# Side-chain swaps in an antibody Fv against a 2Fe-2S protein

The target is a bacterial 2Fe-2S iron-sulfur cluster binding domain-containing protein.

Target sequence: MSQEPLPEVWYTATLAADGLQVDAPSNQSLLLSLEMGGANWMSSCRNGTCRTCIGKLEQGSVRYAVEWPGLSSEEMDEGYVLPCVAHPCSHIVISPG

Starting Fv, numbered sequentially along each chain: VH: DVQLQESGPGLVKPSQSLSLTCTVTGYSITRGYAHNWIRQFPGNKLEWMGYILTIGFTSYNPSLKSRISITRDTSKNQFFLQLNSVTTEDTATYYCAILGKYEHYWGQGTLVTVSA VL: DIVLTQSPTIMSVSPGEKVTLTCSASSSVSTSYFYWYQQKPGSSPKVWIYSTSNLASGVPARFSGSGSGTSYSLTISSMEAEDAASYFCLQSSGTRRTFGGGTKLELK

Predicted starting complex, target first:
Amino acid sequence: MSQEPLPEVWYTATLAADGLQVDAPSNQSLLLSLEMGGANWMSSCRNGTCRTCIGKLEQGSVRYAVEWPGLSSEEMDEGYVLPCVAHPCSHIVISPG
Amino acid sequence: DVQLQESGPGLVKPSQSLSLTCTVTGYSITRGYAHNWIRQFPGNKLEWMGYILTIGFTSYNPSLKSRISITRDTSKNQFFLQLNSVTTEDTATYYCAILGKYEHYWGQGTLVTVSA
Amino acid sequence: DIVLTQSPTIMSVSPGEKVTLTCSASSSVSTSYFYWYQQKPGSSPKVWIYSTSNLASGVPARFSGSGSGTSYSLTISSMEAEDAASYFCLQSSGTRRTFGGGTKLELK
Repeated sequence: MSQEPLPEVWYTATLAADGLQVDAPSNQSLLLSLEMGGANWMSSCRNGTCRTCIGKLEQGSVRYAVEWPGLSSEEMDEGYVLPCVAHPCSHIVISPG
Repeated sequence: DVQLQESGPGLVKPSQSLSLTCTVTGYSITRGYAHNWIRQFPGNKLEWMGYILTIGFTSYNPSLKSRISITRDTSKNQFFLQLNSVTTEDTATYYCAILGKYEHYWGQGTLVTVSA
Repeated sequence: DIVLTQSPTIMSVSPGEKVTLTCSASSSVSTSYFYWYQQKPGSSPKVWIYSTSNLASGVPARFSGSGSGTSYSLTISSMEAEDAASYFCLQSSGTRRTFGGGTKLELK
């Protein structure tokens, strides 16, 4: 019914490469969560167009805060993600793309 | 002071399953590192077998995918390897290892011989 | 999967010589998750260089590491007897890890 913001849910994002776990609130970009948690994640434009922040979801799901993330539908189906404009919808496991 | 110790049988017959335990002290396996099994063959080649993350996510070497299982028991601070349907080619020294970004901790290794 | 190739399998080096060990990757790997291990007989592998160029604790300053993309190296500026060991490269940037085949470094 309402289109108001979804309730904040706290998920965990786990880096596949070393097992680092960070808090990943549903209403905060995945990139900010990775940065605040000490993950050394690359970024540039932070608006979903340059793909510098690209990663791969090994487990879990995200939603995007922008209409046109810079990923094809095939890339999204394969698990590629842009953390700068993505928000977690579950606990996730992520690796660099 | 982080320490890992492998334990299990040193001799396994072909077609049986190899089961090993890694007991961890000085570190809780509920923390955010990856918990790995690695083996070293005669001739010194190292092979990563797989890992388990603290959230239960596992990743396995494709060459082992149908035969391997890695599990854990957080209450005992242990993680486990099971390798099914072994052959003599599985004879190796088996290591458990906790591999973070900067710190890599290895057990001392345990030799497992697969022989009739 | 990314294949790491080290050659030669055995390298004999005289004391005081400069040593360069190489590791080639089948595709680009992250410098942040590229490692060198040293292993002596009877011991487990020990991380020697982490994140391509950072020496692990207790590693002598004669060691250095470099590389990017598909090409990585470990250098010993002046070979010493205690450096005789096997050296392995490792990448761990995704969900899987890959070791190189190793180079056994011997004192001539």

All structures and binding outcomes here are computer predictions, not measurements.

## VH L to H at position 99; VL S to V at position 92

How does binding respond to these swaps in CDR-H3 and CDR-L3?

Result: Predicted affinity rises, and this candidate becomes the parent sequence. VL S92 only grazes target A17, whereas valine packs against it, plausibly because a nonpolar branch suits alanine's methyl group. VH position 99 stays marginal to target D18. Neither swap is tested alone.

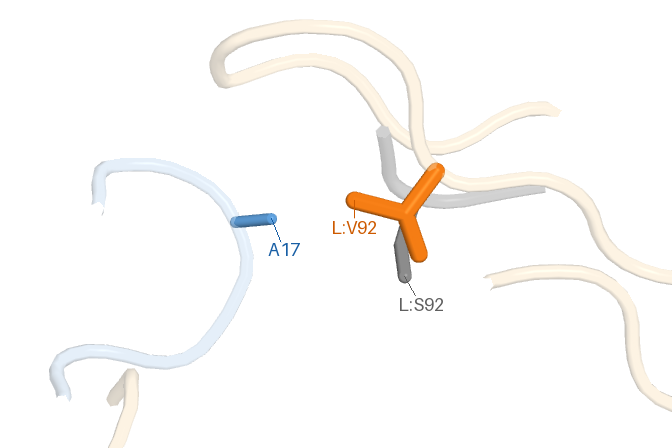
VL S to V at position 92 beside target A17, with the old side chain gray, the new orange and the target blue. Only one of the repeated predictions is pictured each time, with dashes for its possible hydrogen bonds; the text counts only contacts that most of the models share.

## VH T to N at position 54 and I to V at position 55

What do an amide and a shorter branched side chain do in CDR-H2?

Result: The pair is predicted to strengthen binding, and both swaps carry forward. VH T54 rests against target Q21; asparagine hydrogen-bonds to Q21, packs against target G19 and bonds to its backbone. VH V55 settles onto target T14 and Q21, which isoleucine only brushes. Together they appear to fit this strand surface more closely.

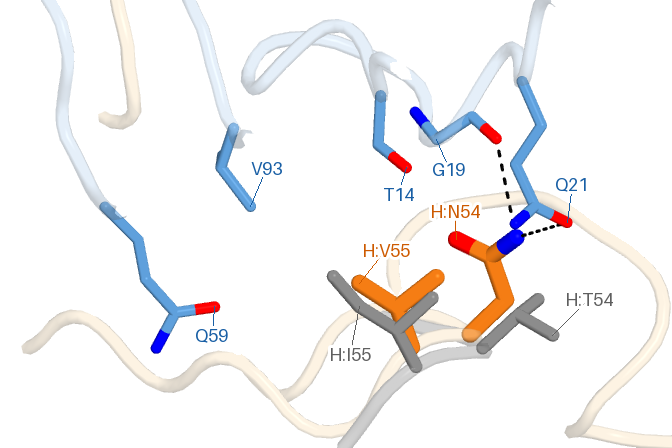
VH T to N at position 54 and I to V at position 55, with target T14, G19 and Q21.

## VH L to I at position 53; VL T to R at position 95

What follows when CDR-H2 takes a leucine isomer and CDR-L3 a positive charge?

Result: Predicted affinity falls sharply, so the parent sequence stays. The Fv adopts a different pose. VH position 53 trades target A16 for L71. VL position 95 leaves target E58 for E75 and Y80, forming a salt bridge with E75 but approaching the like-charged target R51. A new salt bridge need not make a better interface.

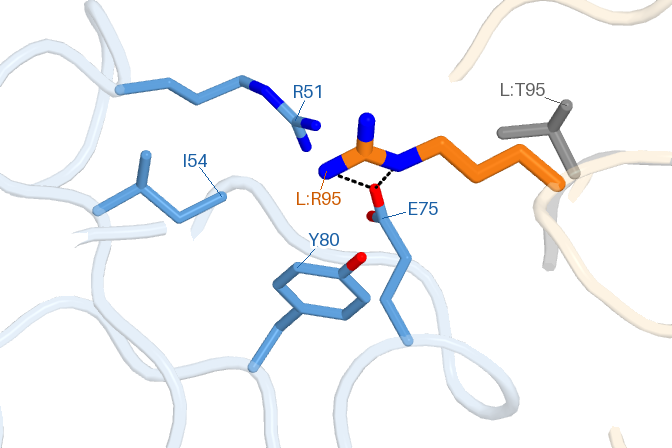
VL T to R at position 95 near target R51, E75 and Y80, with the old binder overlaid on the new pose.

## VH R to S at position 31 and Y to A at position 102; VL S to N at position 30

Do three swaps at the rim of the interface matter?

Result: This candidate outperforms in silico and becomes the parent sequence. VH position 31 still skims target Q21, VH position 102 still lacks a steady partner, and VL N30 now just reaches target P96. VH K101 loses its packing against target D18. These contacts do not explain the gain.

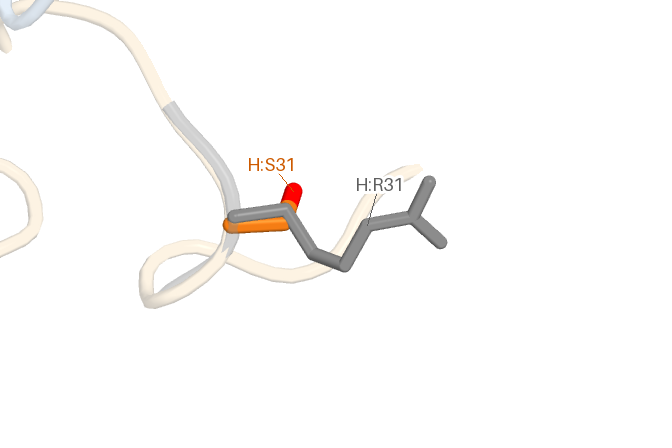
VH R to S at position 31, with no target residue near enough to draw.

## VH G to N at position 32; VL G to H at position 94

What happens when glycines in CDR-H1 and CDR-L3 acquire side chains?

Result: The pair is predicted to be harmless but brings no clear gain, and is not kept. VH N32 brushes target D18 and L20 as well as G19. VL H94 packs against target K56, S95 and G97, where glycine makes only glancing contacts, and VH L53 gains packing on target A16. More contact does not guarantee higher predicted affinity.

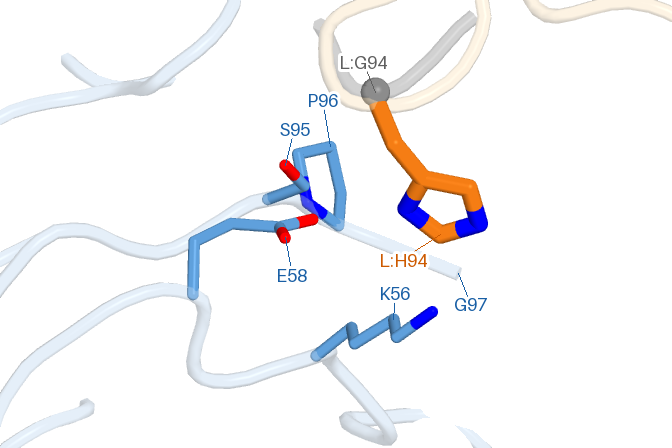
VL G to H at position 94, with target K56, S95 and G97.

## VL G to A at position 94, T to M at position 95 and R to I at position 97

How does a more hydrophobic CDR-L3 fare?

Result: It underperforms badly in silico and is dropped. In the parent sequence, VL T95 lies against target E58 and VL R97 hydrogen-bonds to the target A17 backbone. Isoleucine's side chain cannot supply that bond, a possible cause, but the candidate has no reliable pose to inspect.

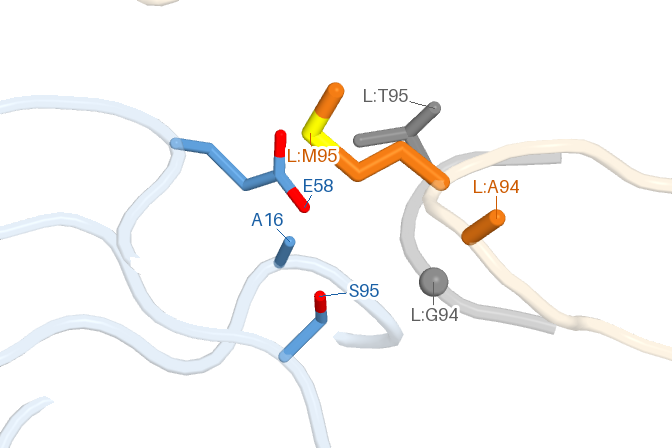
VL G to A at position 94 and T to M at position 95, with target A16, E58 and S95.

## VH N to Y at position 54 and G to D at position 100

What comes of a ring in CDR-H2 and an acid in CDR-H3?

Result: The swaps are predicted to be very harmful and are discarded. The Fv cannot be placed with confidence. Tyrosine may disrupt the bonds from VH N54 to target G19 and Q21, while aspartate adds negative charge where VH G100 borders target D18.

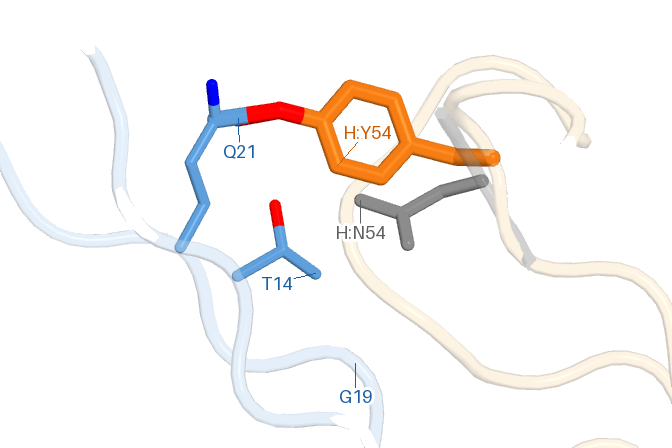
VH N to Y at position 54, with target T14, G19 and Q21.

## VH Y to F at position 51 and L to T at position 53

What if CDR-H2 loses a hydroxyl at one site and gains one at another?

Result: Predicted affinity falls steeply, and the parent sequence stands. No dependable pose emerges. Phenylalanine lacks the hydroxyl that links VH Y51 to the target A16 backbone, and threonine shortens a side chain lying loosely over target T14, L15 and V93, among others. Either could contribute.

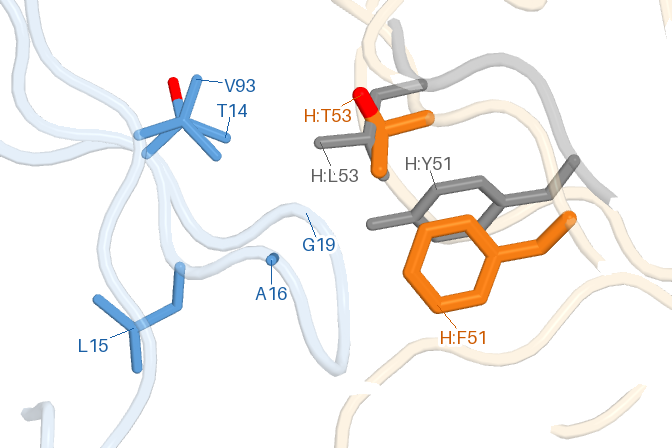
VH Y to F at position 51 and L to T at position 53, with target T14, A16 and V93.

## VH G to E at position 100; VL G to S at position 94

How do polar replacements for glycines in CDR-H3 and CDR-L3 perform?

Result: They are predicted to weaken binding greatly and are not retained. VL S94 gains hydrogen bonds to target E58 and S95, but VH N54 loses its packing on target G19. VH E100, like the glycine, skirts target D18. Both acids tried here accompany large losses, suggesting charge repulsion, though neither is tested alone.

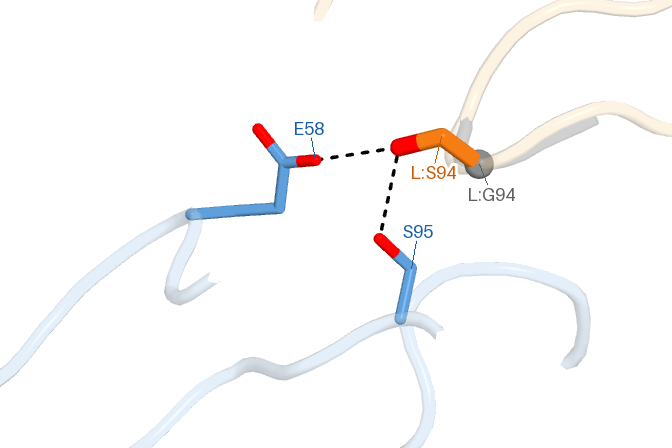
VL G to S at position 94, with target E58 and S95.

## VH S to N at position 31; VL Y to N at position 33

What does an asparagine in each chain's first CDR do?

Result: The candidate underperforms in silico and is set aside. VL Y33 packs against target A17 and D18 and hydrogen-bonds to D18; asparagine keeps no stable contact, probably for lack of reach. VH position 31 remains marginal to target Q21, making the lost ring the likelier cause.

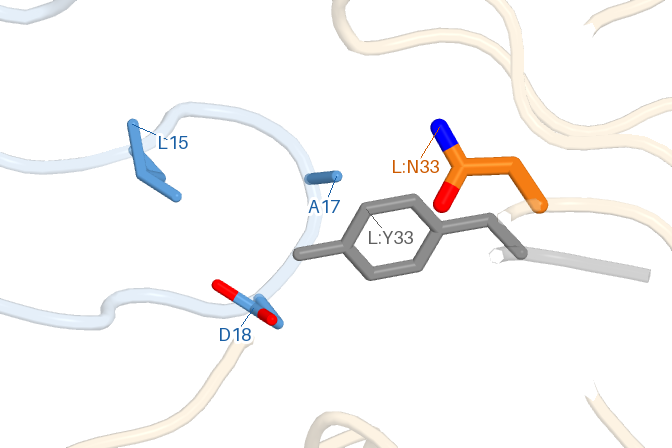
VL Y to N at position 33, with target L15, A17 and D18.

## VH G to T at position 32, Y to W at position 51 and F to G at position 57

What is the effect of redistributing bulk across CDR-H1 and CDR-H2?

Result: Predicted affinity falls far below that of the parent sequence, which remains. The pose is too uncertain to read. Glycine removes the VH F57 ring that covers target E58, Q59 and V93, tryptophan lacks the hydroxyl that bonds to target A16, and threonine adds bulk near target G19. Their effects cannot be separated.

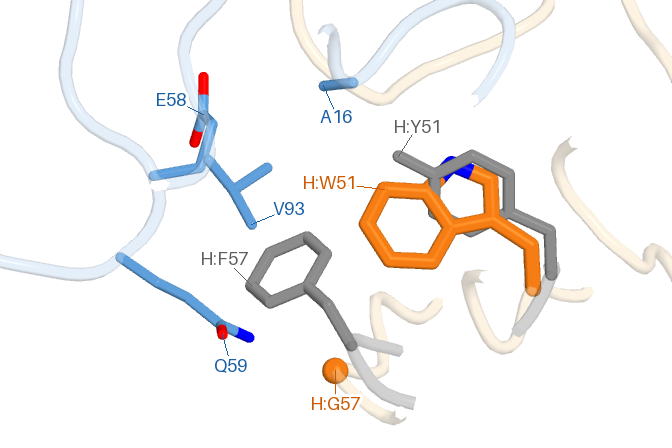
VH Y to W at position 51 and F to G at position 57, with target A16, E58, Q59 and V93.

## VH N to S at position 54 and F to Y at position 57; VL G to F at position 94

How do two hydroxyls in CDR-H2 combine with a ring in CDR-L3?

Result: The combination is predicted to be harmful and is not adopted. VH S54 keeps the bond to target Q21 but loses G19, and VH Y33 loses its backbone bond to target D18. VH Y57 preserves phenylalanine's contacts. New packing by VL F94 on target K56, S95 and G97, and by VH K101 on D18, apparently fails to compensate.

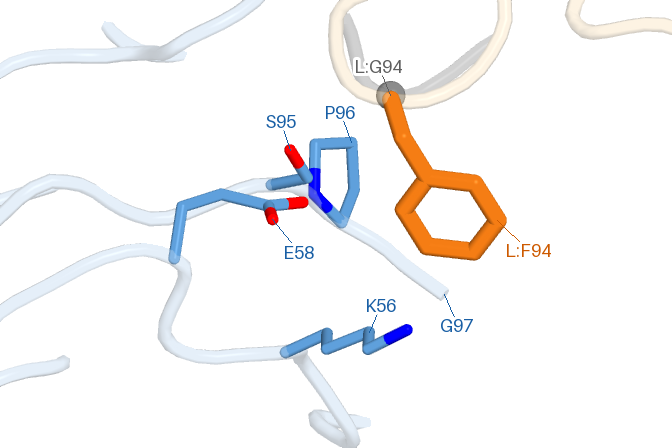
VL G to F at position 94, with target K56, S95 and G97.

## VL S to R at position 32 and Y to P at position 33

How does CDR-L1 respond to neighboring arginine and proline?

Result: The pair is predicted to weaken binding severely and is left behind. Unlike serine, VL R32 reaches target N40, packing against it and bonding to its backbone. VL P33, however, loses tyrosine's hold on target A17 and D18, as asparagine does. Proline may also distort the loop.

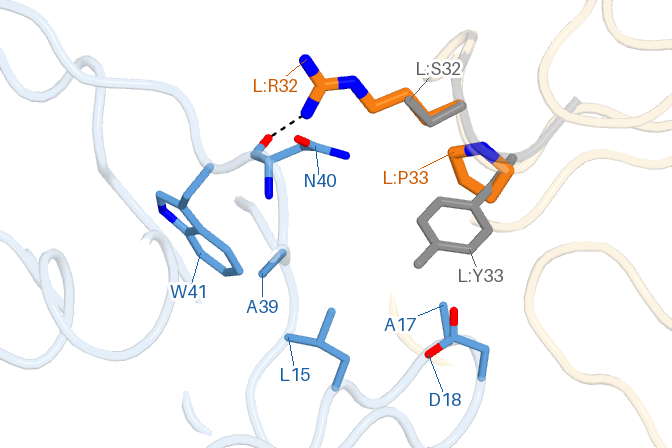
VL S to R at position 32 and Y to P at position 33, with target A17, D18 and N40.

## VH V to L at position 55; VL N to V at position 30

What do these aliphatic side chains bring to CDR-H2 and CDR-L1?

Result: The candidate underperforms in silico by a wide margin, leaving the parent sequence unchanged. VH position 55 shifts from target T14 to T12, and VH N54 loses target G19 while gaining packing on Q21. Leucine's length may displace the loop. VL V30 also loses a faint contact with target P96, while VH K101 regains target D18.

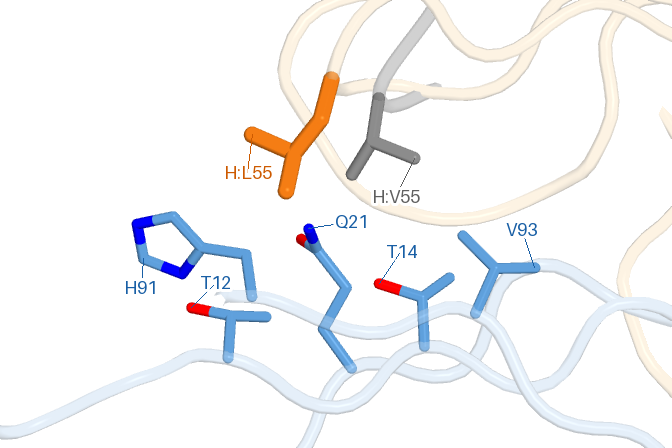
VH V to L at position 55, with target T12, T14 and Q21.

## VH Y to V at position 51; VL G to N at position 94

What happens when CDR-H2 sheds a ring and CDR-L3 gains an amide?

Result: Predicted affinity falls, and neither swap is kept. VH V51 loses the bond to the target A16 backbone. VL N94 gains a backbone bond with target A17, plus packing and a hydrogen bond at S95. VH L53 and VL T95 now pack on A16, the latter leaving target E58. The gains seem not to offset the losses.

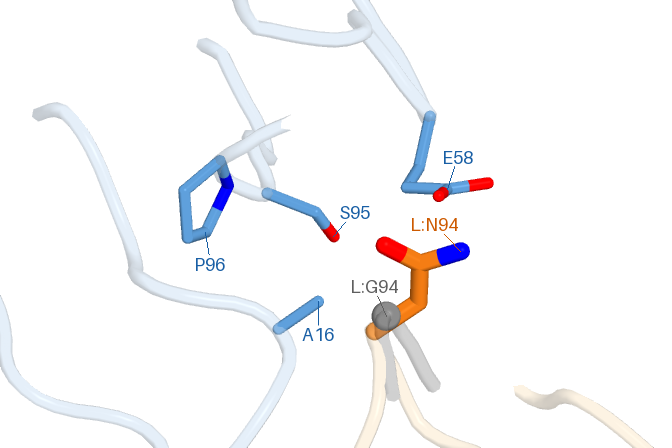
VL G to N at position 94, with target A16, E58 and S95.

## What this target wants from a binder

The best design is the fourth candidate, carrying VH S31, N54, V55, H99 and A102 with VL N30 and V92. It far outperforms the start in silico, and its predicted interface is moderately confident.

Final sequence: VH: DVQLQESGPGLVKPSQSLSLTCTVTGYSITSGYAHNWIRQFPGNKLEWMGYILNVGFTSYNPSLKSRISITRDTSKNQFFLQLNSVTTEDTATYYCAIHGKAEHYWGQGTLVTVSA VL: DIVLTQSPTIMSVSPGEKVTLTCSASSSVNTSYFYWYQQKPGSSPKVWIYSTSNLASGVPARFSGSGSGTSYSLTISSMEAEDAASYFCLQVSGTRRTFGGGTKLELK

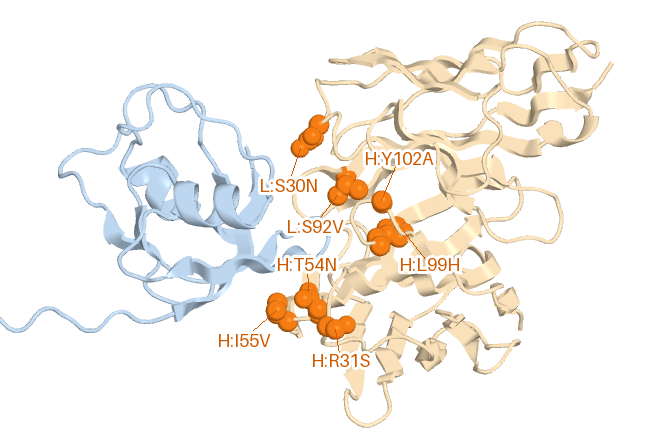
The final complex, with the target pale blue, the binder pale orange and side chains that differ from the start as orange spheres.

The predictions favor hydrogen bonds to the target backbone from A16 to G19, supplied by the VH Y51 hydroxyl, VL R97, the VH Y33 backbone and the VH N54 amide, which also reaches target Q21. They favor aromatic rings at VL position 33, against target A17 and D18, and VH position 57, against target E58, Q59 and V93. Compact branched residues complete the fit: VH V55 on target T14, VL V92 on A17 and VL T95 on E58.

They disfavor replacing those bonding side chains, removing either ring, lengthening VH V55 or VL T95, and placing an acid at VH position 100. Added contacts at VL position 94 never accompany a net gain. Because every candidate combines swaps, each single-position preference remains an inference.